# Antibody substitutions against a Costars domain protein

The target is a eukaryotic Costars domain-containing protein.

Target sequence: MNDDTVTHEISLLVTAMKRMADPQPDGTYKTTFIKIFKDEVLEQQLESLVGTMKAAKKRGIIDFQGQMLLQGAHDNVEVTLKKP

Starting antibody Fv, each chain numbered sequentially: VH: EVKLHQSGAELVNPGASVKISCKAPGYTSTKYFMEWVKQRPGHGLEWIGEIYSGYGMINYNEKFKDKATFTADTSSNTAYMQLSSLTSDDSAVYYCAKEGLAYWGQGTTVTVSS VL: DIELTQSPSSMYASLGERVTITCKASQDIKTGSNWFQQKPGKSPKTLIYHTSTLRDGVPSRFSGSGSGQDYSLIISSLEFEDMGIYYCLQDYTDHITFGGGTKLELK

A model of the two together, with the target as the first chain:
């Protein structure tokens, strides 16, 4: 059923965040945009990190403040992987 | 530097429709949010809405939901906005912008004749 | 929808002058303010995001500040190239809204 490449890329993002983000007592994971941006595994897997992150936010899978994510300016924006 | 290329200026009759294209470079991702923005002299900038190119996930500003229709063609890396039932209030410069307004097209002027 | 009110709507200033443009939001936007410059005949260009962070390549004479509902763009010493229209924008919500713009002209 999944011919949706966005859904696949979101699953890759989720897997990466569970690997490199900080687990929280409430079951979420937290990291910064720059840590996601610099992840070499995701760099090779995703066609568009920012596009995938915005799509994941629209689906309620992750959260971060704002609608723009640019390296440098948004390095320290916190990104939260929500509980399933 | 990402450069978005929009289709050329349009002079159209009231009641007609127009379709504006916005092409992203072939070296960029085909999966992104494309934002559309309207600018009229004296009215500043208005966000029309956005489309996710991969699946046509669309979020319209309520003000424009009956005016604008977004589509995208991932094979050509091109997003489109159609404006329908044109009136003089639709005369404006229309911009596409990528990645949450980080990168902008050059603008497309639409003039609705009176 | 969040309304953004810019002040002034237009102004004249001299080279070297300090310029301040304000943006008031109808509700708390949690530092989700951003500033754009548009020169005549050109598309808008982002100057500042998240209230105070300069986009790479923007001259250091530009700065931003604010919190809650009240935000400002400051040009410490006006240059000829700074003429144009300045917009604030909030991206705190999914429904992006713009201020009405401030036209900056040379005195």
């Amino acid at each position: 059923m999944n011919d949706d490449t966005v859904t696949h890329e979101i699953s890759l993002l989720v897997t990466a965040m569970k690997r490199m983000a900080d687990p929280q007592p409430d079951g979420t994971y937290k990291t910064t945009f720059i840590k996601i941006f610099k992840d070499e595994v995701l760099e090779q897997q995703l066609e568009s990190l920012v596009g995938t992150m915005k799509a994941a936010k629209k689906r309620g899978i992750i959260d971060f403040q704002g609608q723009m994510l640019l390296q440098g300016a948004h390095d320290n924006v916190e990104v939260t992987l929500k509980k399933p | 530097e990402v450069k978005l290329h929009q289709s050329g200026a349009e002079l159209v009759n009231p009641g007609a429709s127009v379709k504006i294209s916005c092409k992203a470079p072939g070296y960029t991702s085909t999966k992104y949010f494309m934002e559309w923005v309207k600018q009229r002299p004296g009215h500043g900038l208005e966000w029309i809405g956005e489309i996710y190119s991969g699946y046509g996930m669309i979020n319209y500003n309520e003000k424009f939901k009956d005016k604008a229709t977004f589509t995208a063609d991932t094979s050509s890396n091109t997003a489109y906005m159609q404006l329908s039932s044109l009136t003089s209030d639709d005369s404006a410069v229309y911009y596409c912008a990528k990645e949450g307004l980080a990168y902008w097209g050059q603008g497309t002027t639409v003039t609705v004749s009176s | 929808d969040i309304e953004l009110t810019q002040s002034p709507s237009s102004m004249y200033a001299s080279l070297g002058e300090r310029v301040t443009i304000t943006c008031k939001a109808s509700q708390d936007i949690k530092t989700g303010s951003n500033w754009f410059q548009q020169k005549p005949g050109k598309s808008p260009k982002t100057l500042i995001y998240h209230t105070s962070t300069l986009r790479d390549g923007v001259p250091s004479r530009f700065s931003g500040s604010g919190s809650g509902q009240d935000y400002s763009l400051i040009i410490s010493s006006l240059e000829f190239e700074d003429m144009g229209i300045y917009y604030c924008l909030q991206d705190y919500t999914d429904h992006i809204t713009f201020g009405g713009g401030t036209k900056l002209e040379l005195k």

All structures and changes in binding here come from prediction, not measurement.

## Light CDR3 and the heavy loops

The first trial changes light Asp94, which forms a salt bridge with target Lys58, to Glu. By the model, binding is about as likely as before. The longer acid keeps the bridge, and the starting design remains the current lead.

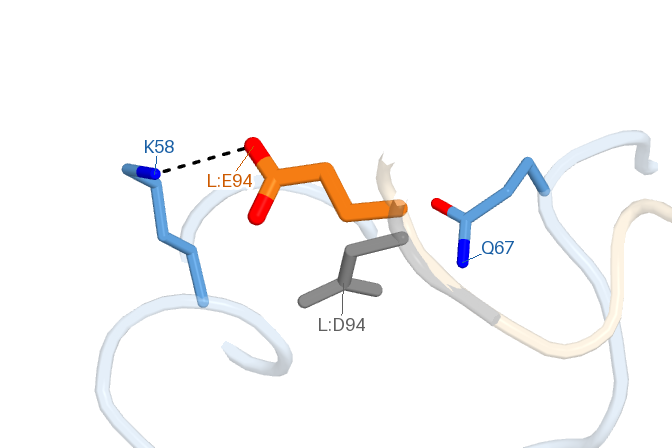
Light Asp94 to Glu near target Lys58 and Gln67, with the old side chain gray, the new one orange and target residues blue. Here and below, any dashes link polar atoms that lie close in one sampled model; only those that persist from model to model count as bonds in the text.

Next come heavy Ser29 to Tyr and light Asp91 to Phe. Ser29 has no stable contact, while Asp91 lies against target Gly66 and Gln67 and hydrogen-bonds to the Gln67 backbone. The model finds the pair less likely to bind and cannot place the antibody reliably. Phe cannot make that side-chain bond, a plausible cause, though Tyr29 may contribute.

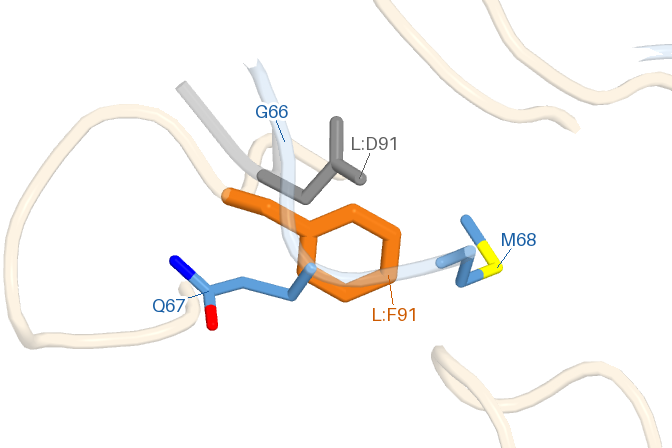
Light Asp91 to Phe, overlaid on the earlier pose with target Gly66, Gln67 and Met68.

Light Ile96, which only grazes target Gln67, becomes Leu. Binding is more likely by the model, making this the current lead. Leu96 rests against Gln67, perhaps because its branching fits better, and heavy Tyr55 gains a hydrogen bond to target Glu9.

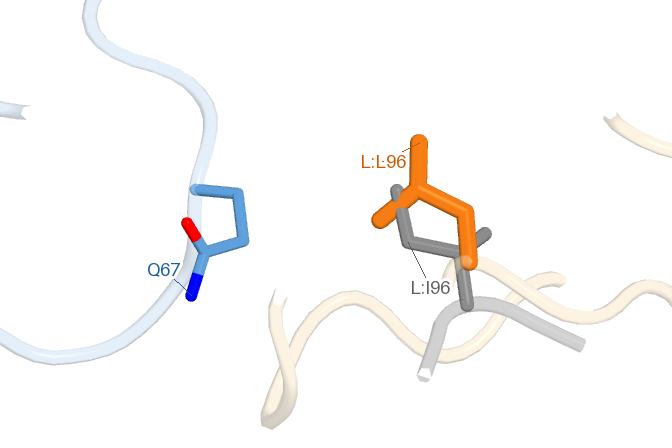
Light Ile96 to Leu beside target Gln67.

Heavy Ile58 to Asp is paired with light Tyr92 to Arg. Ile58 makes no lasting contact, and Tyr92 just brushes target Gln67. This variant is far more likely to bind, by the model, and becomes the current lead. Neither new residue adds a contact. Elsewhere, heavy Ala102 reaches target Leu70, heavy Tyr55 leaves target Thr5, and the light Asp94 salt bridge disappears. These shifts do not explain the gain, and neither substitution can take sole credit.

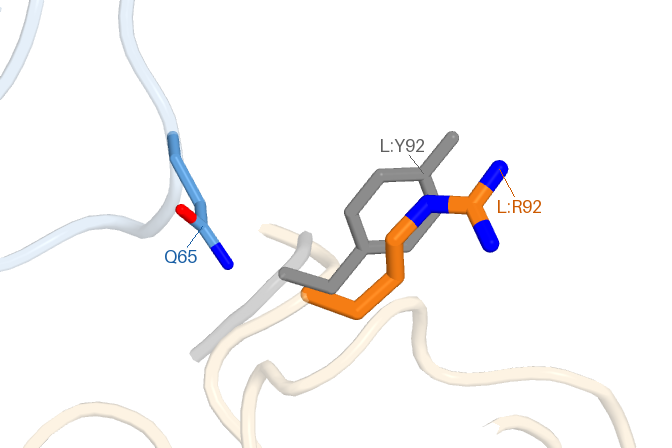
Light Tyr92 to Arg with target Gln65.

Heavy Tyr52 to Val comes with light Asp91 to Asn. Tyr52 leans on target Lys54, and Asp91 now touches target Met68 alongside its earlier partners. The model rates binding far less likely and finds no dependable pose. Losing either the ring or the charge could be responsible.

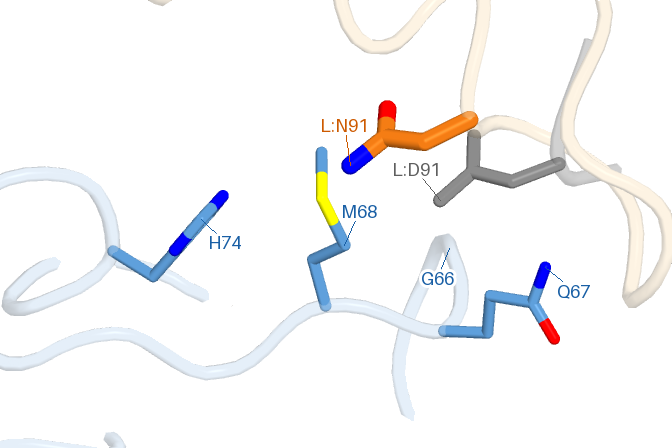
Light Asp91 to Asn with target Gly66, Gln67, Met68 and His74.

## The CDR1 loops and light framework

Heavy Lys31, resting on target Ser48, changes to Tyr. The modelled likelihood of binding holds steady. The ring meets target Glu9 and Glu47, and heavy Met57 reaches target Lys58, but the extra contact apparently adds little. The current lead stays.

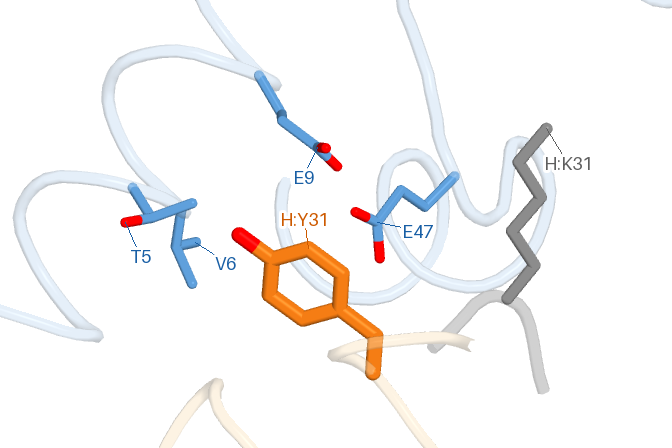
Heavy Lys31 to Tyr near target Thr5, Val6, Glu9 and Glu47.

Light Gly32 to His adds a side chain where the antibody scarcely meets target Gln65. The result is less likely to bind, by the model. His32 lies on target Gln65 and Gly66, but light Lys30 and Thr31 lose their hydrogen bonds to Gln65. Despite gains elsewhere, the bulk probably disturbs the loop's close approach.

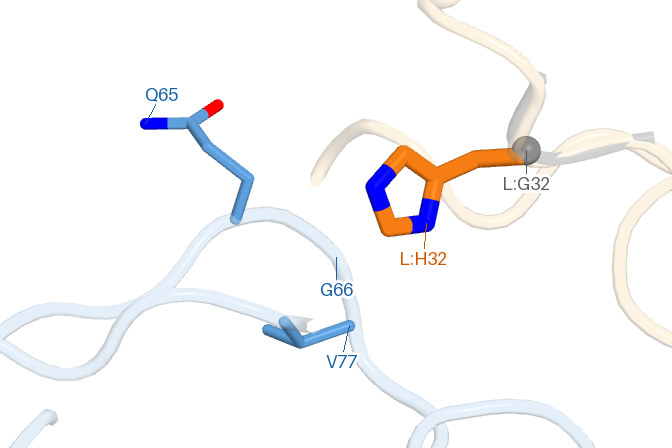
Light Gly32 to His near target Gln65, Gly66 and Val77.

Heavy Thr30 to Ala removes a hydroxyl at a position that hydrogen-bonds to target Glu47. The model sees essentially no difference, so Thr stays. Ala hardly reaches Glu47, suggesting the bond is dispensable.

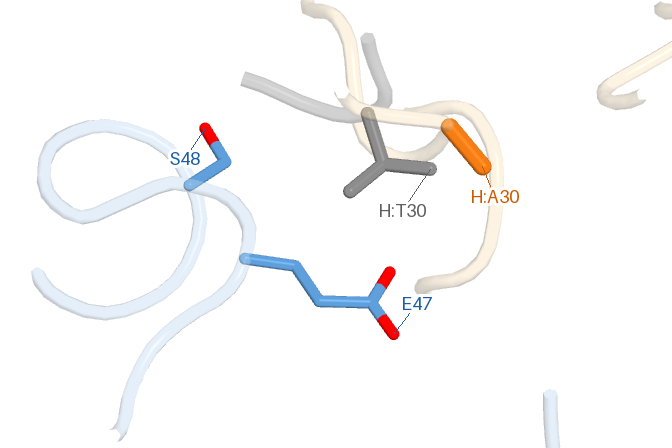
Heavy Thr30 to Ala beside target Glu47 and Ser48.

In the framework, light Tyr49 to Ile replaces a ring spanning target Met68, Leu70, Ala73 and His74. Binding becomes less likely in the model. Ile reaches only Ala73, and light Thr31 and His50 let go of target Gln65. This largely nonpolar patch seems to need a broad side chain.

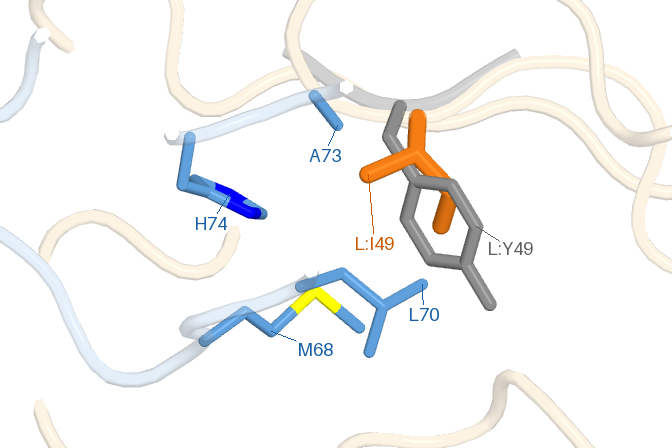
Light Tyr49 to Ile with target Met68, Leu70, Ala73 and His74.

## Around target Lys54 and the Gln67 loop

Heavy Phe33 to Asp and light Leu96 to Asn alter residues that sit against target Lys54 and Gln67, respectively. By the model, the pair is about as likely to bind as the current lead, which stays. Asp33 forms no steady salt bridge, and Asn96 only skims Gln67 and Met68. New contacts may compensate: heavy Tyr55 meets target Thr52, and light Asp91 bonds to the target Met68 backbone.

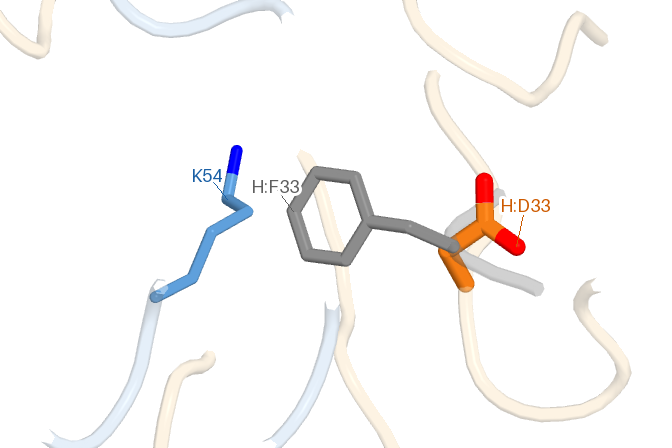
Heavy Phe33 to Asp near target Lys54.

Heavy Gly100, in CDR3 and just within reach of target Met68, becomes Val. The model considers this less likely to bind. Val touches target Lys54, Gln67 and Met68, while heavy Leu101 loses Met68. The branched side chain may crowd the site or restrict the loop.

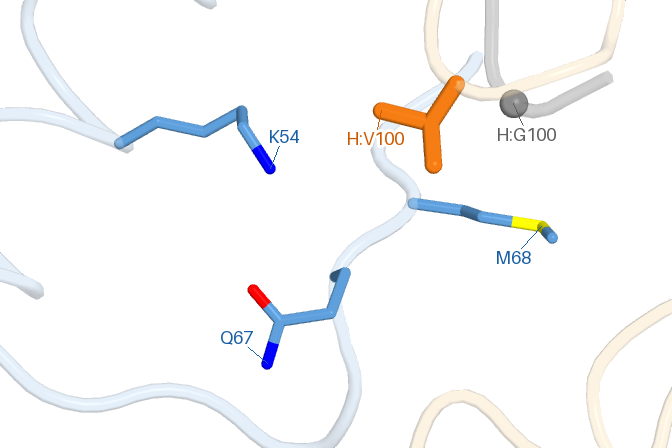
Heavy Gly100 to Val among target Lys54, Gln67 and Met68.

Light Asp91 to Asn is now tried alone, at the contact with target Gly66, Gln67 and Met68. It is far less likely to bind, by the model, and no reliable pose emerges. Asn is nearly the same size, so the carboxylate itself probably matters, perhaps as a stronger acceptor for the Gln67 backbone. This substitution could suffice to explain the earlier loss with heavy Val52.

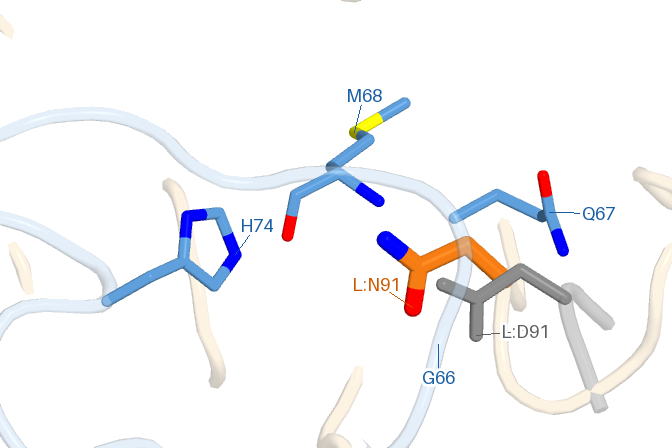
Light Asp91 to Asn beside target Gly66, Gln67, Met68 and His74.

Heavy Leu101 to Phe enlarges a residue in contact with target Met68. The modelled chance of binding is about unchanged, and Leu is retained. Phe keeps the contact, so either hydrophobic shape seems acceptable.

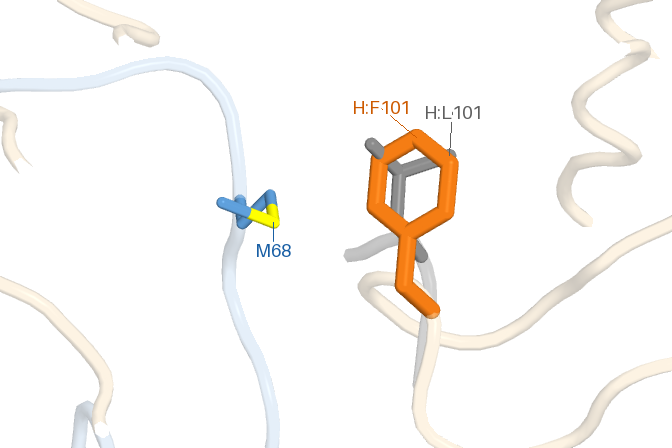
Heavy Leu101 to Phe against target Met68.

## Heavy CDR2 and the light loops

Heavy Asp58 to Tyr accompanies light Asp91 to Gln. Asp58 has no regular target partner, whereas Asp91 holds the target Gln67 backbone. Binding is far less likely by the model, with no trustworthy pose. Another neutral amide at 91 fits the carboxylate explanation, although Tyr58 is not tested separately.

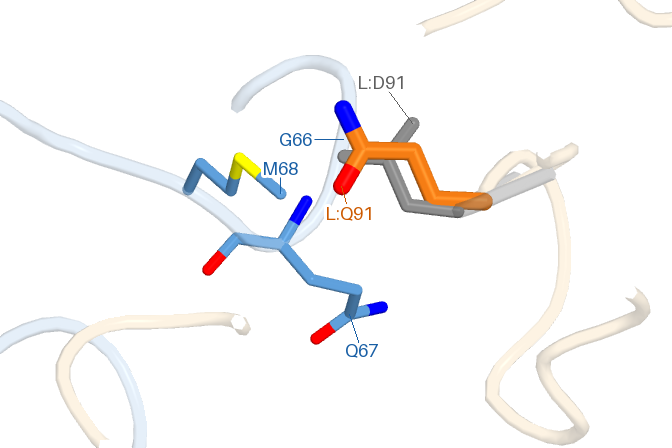
Light Asp91 to Gln with target Gly66, Gln67 and Met68.

Heavy Tyr52 to Phe takes the hydroxyl off the ring beside target Lys54. The model judges this more likely to bind, and it becomes the current lead. Phe52 settles on target Gly51, heavy Met57 takes up Lys54, heavy Tyr55 reaches target Thr52, and heavy Lys31 gains a backbone hydrogen bond with target Ser48. Glycine leaves the helix surface open, which may suit a plain nonpolar ring.

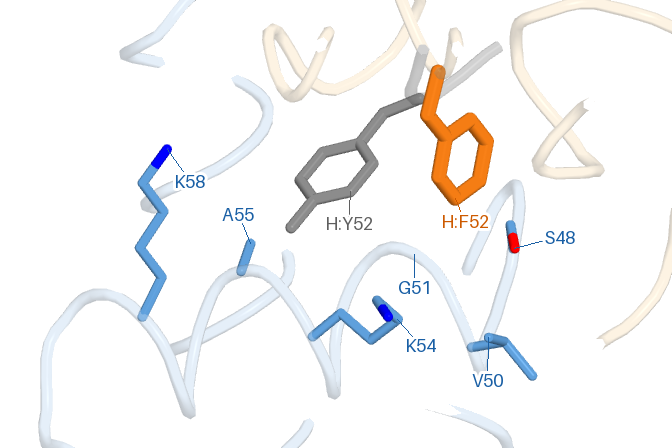
Heavy Tyr52 to Phe near target Ser48, Val50, Gly51, Lys54, Ala55 and Lys58.

Light Gly32 to Tyr is combined with light Asp91 to Ala. Gly32 grazes target Gln65, and Asp91 bonds to target Gln67 through both backbone and side chain. In the model, the pair is far less likely to bind. Tyr32 bonds to the Gln65 backbone and touches target Gly66 and His74, but Ala91 keeps only the backbone-to-backbone bond, and light Tyr49 loses target Met68 and His74. Both positions have proved sensitive, so either could be the cause.

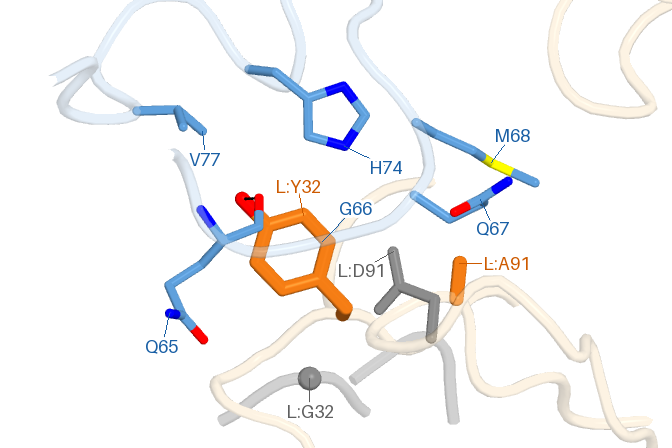
Light Asp91 to Ala and Gly32 to Tyr with target Gln65, Gly66, Gln67, Met68, His74 and Val77.

Heavy Met57 to Phe comes with light Leu89 to Phe. Met57 covers target Gly51, Lys54 and Ala55, while Leu89 makes only glancing contact with target Met68. The model makes binding far less likely. Phe57 trades Gly51 for target Lys58, and Phe89 presses on Met68. Either ring may be too bulky, but the contacts do not settle it.

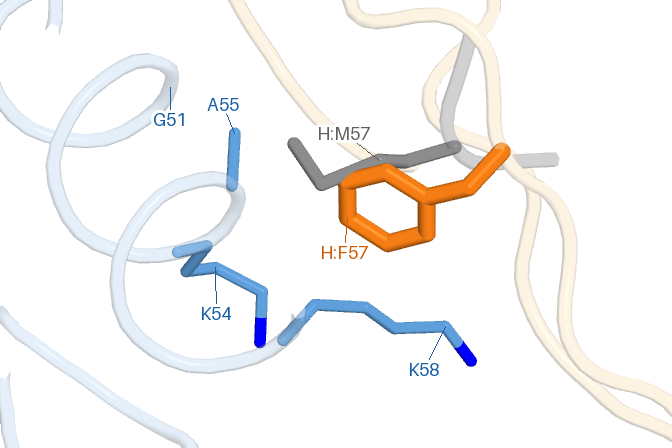
Heavy Met57 to Phe near target Gly51, Lys54, Ala55 and Lys58.

## The interface as a whole

The best design carries heavy Phe52 and Asp58 with light Arg92 and Leu96. By the model, it is far more likely to bind than the starting antibody, and its interface is confidently predicted.

Final sequence: VH: EVKLHQSGAELVNPGASVKISCKAPGYTSTKYFMEWVKQRPGHGLEWIGEIFSGYGMDNYNEKFKDKATFTADTSSNTAYMQLSSLTSDDSAVYYCAKEGLAYWGQGTTVTVSS VL: DIELTQSPSSMYASLGERVTITCKASQDIKTGSNWFQQKPGKSPKTLIYHTSTLRDGVPSRFSGSGSGQDYSLIISSLEFEDMGIYYCLQDRTDHLTFGGGTKLELK

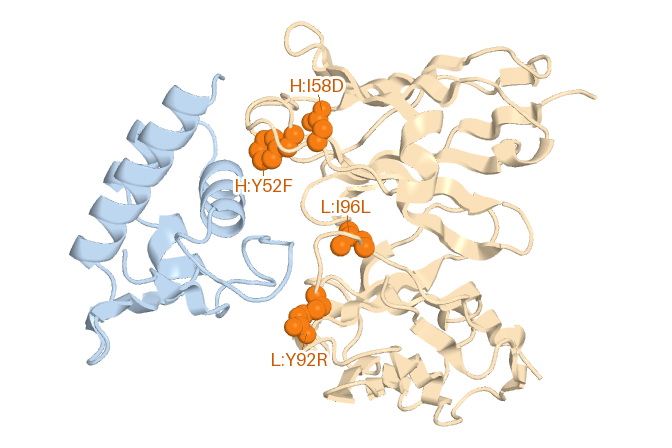
The final complex, with the target pale blue, the antibody pale orange and substituted side chains as orange spheres.

On the target loop around Gln67, the predictions most clearly favor Asp at light 91; even the similar amide Asn is a poor substitute. They also favor a broad ring at light 49 over target Met68, Leu70, Ala73 and His74, and Leu over Ile at light 96. Keep Gly at light 32 and heavy 100, where larger residues add contacts yet lower the predicted likelihood of binding.

On the helix around target Gly51, the predictions favor Phe at heavy 52, flanked by heavy Met57 and by heavy Tyr55, which hydrogen-bonds to target Glu9 and the Ser48 backbone. Heavy Asp58 and light Arg92 are favored as a pair, for unclear reasons, while Phe at both heavy 57 and light 89 is best avoided. Heavy 30, 31 and 101 and light 94 tolerate the substitutions tried, with no predicted benefit.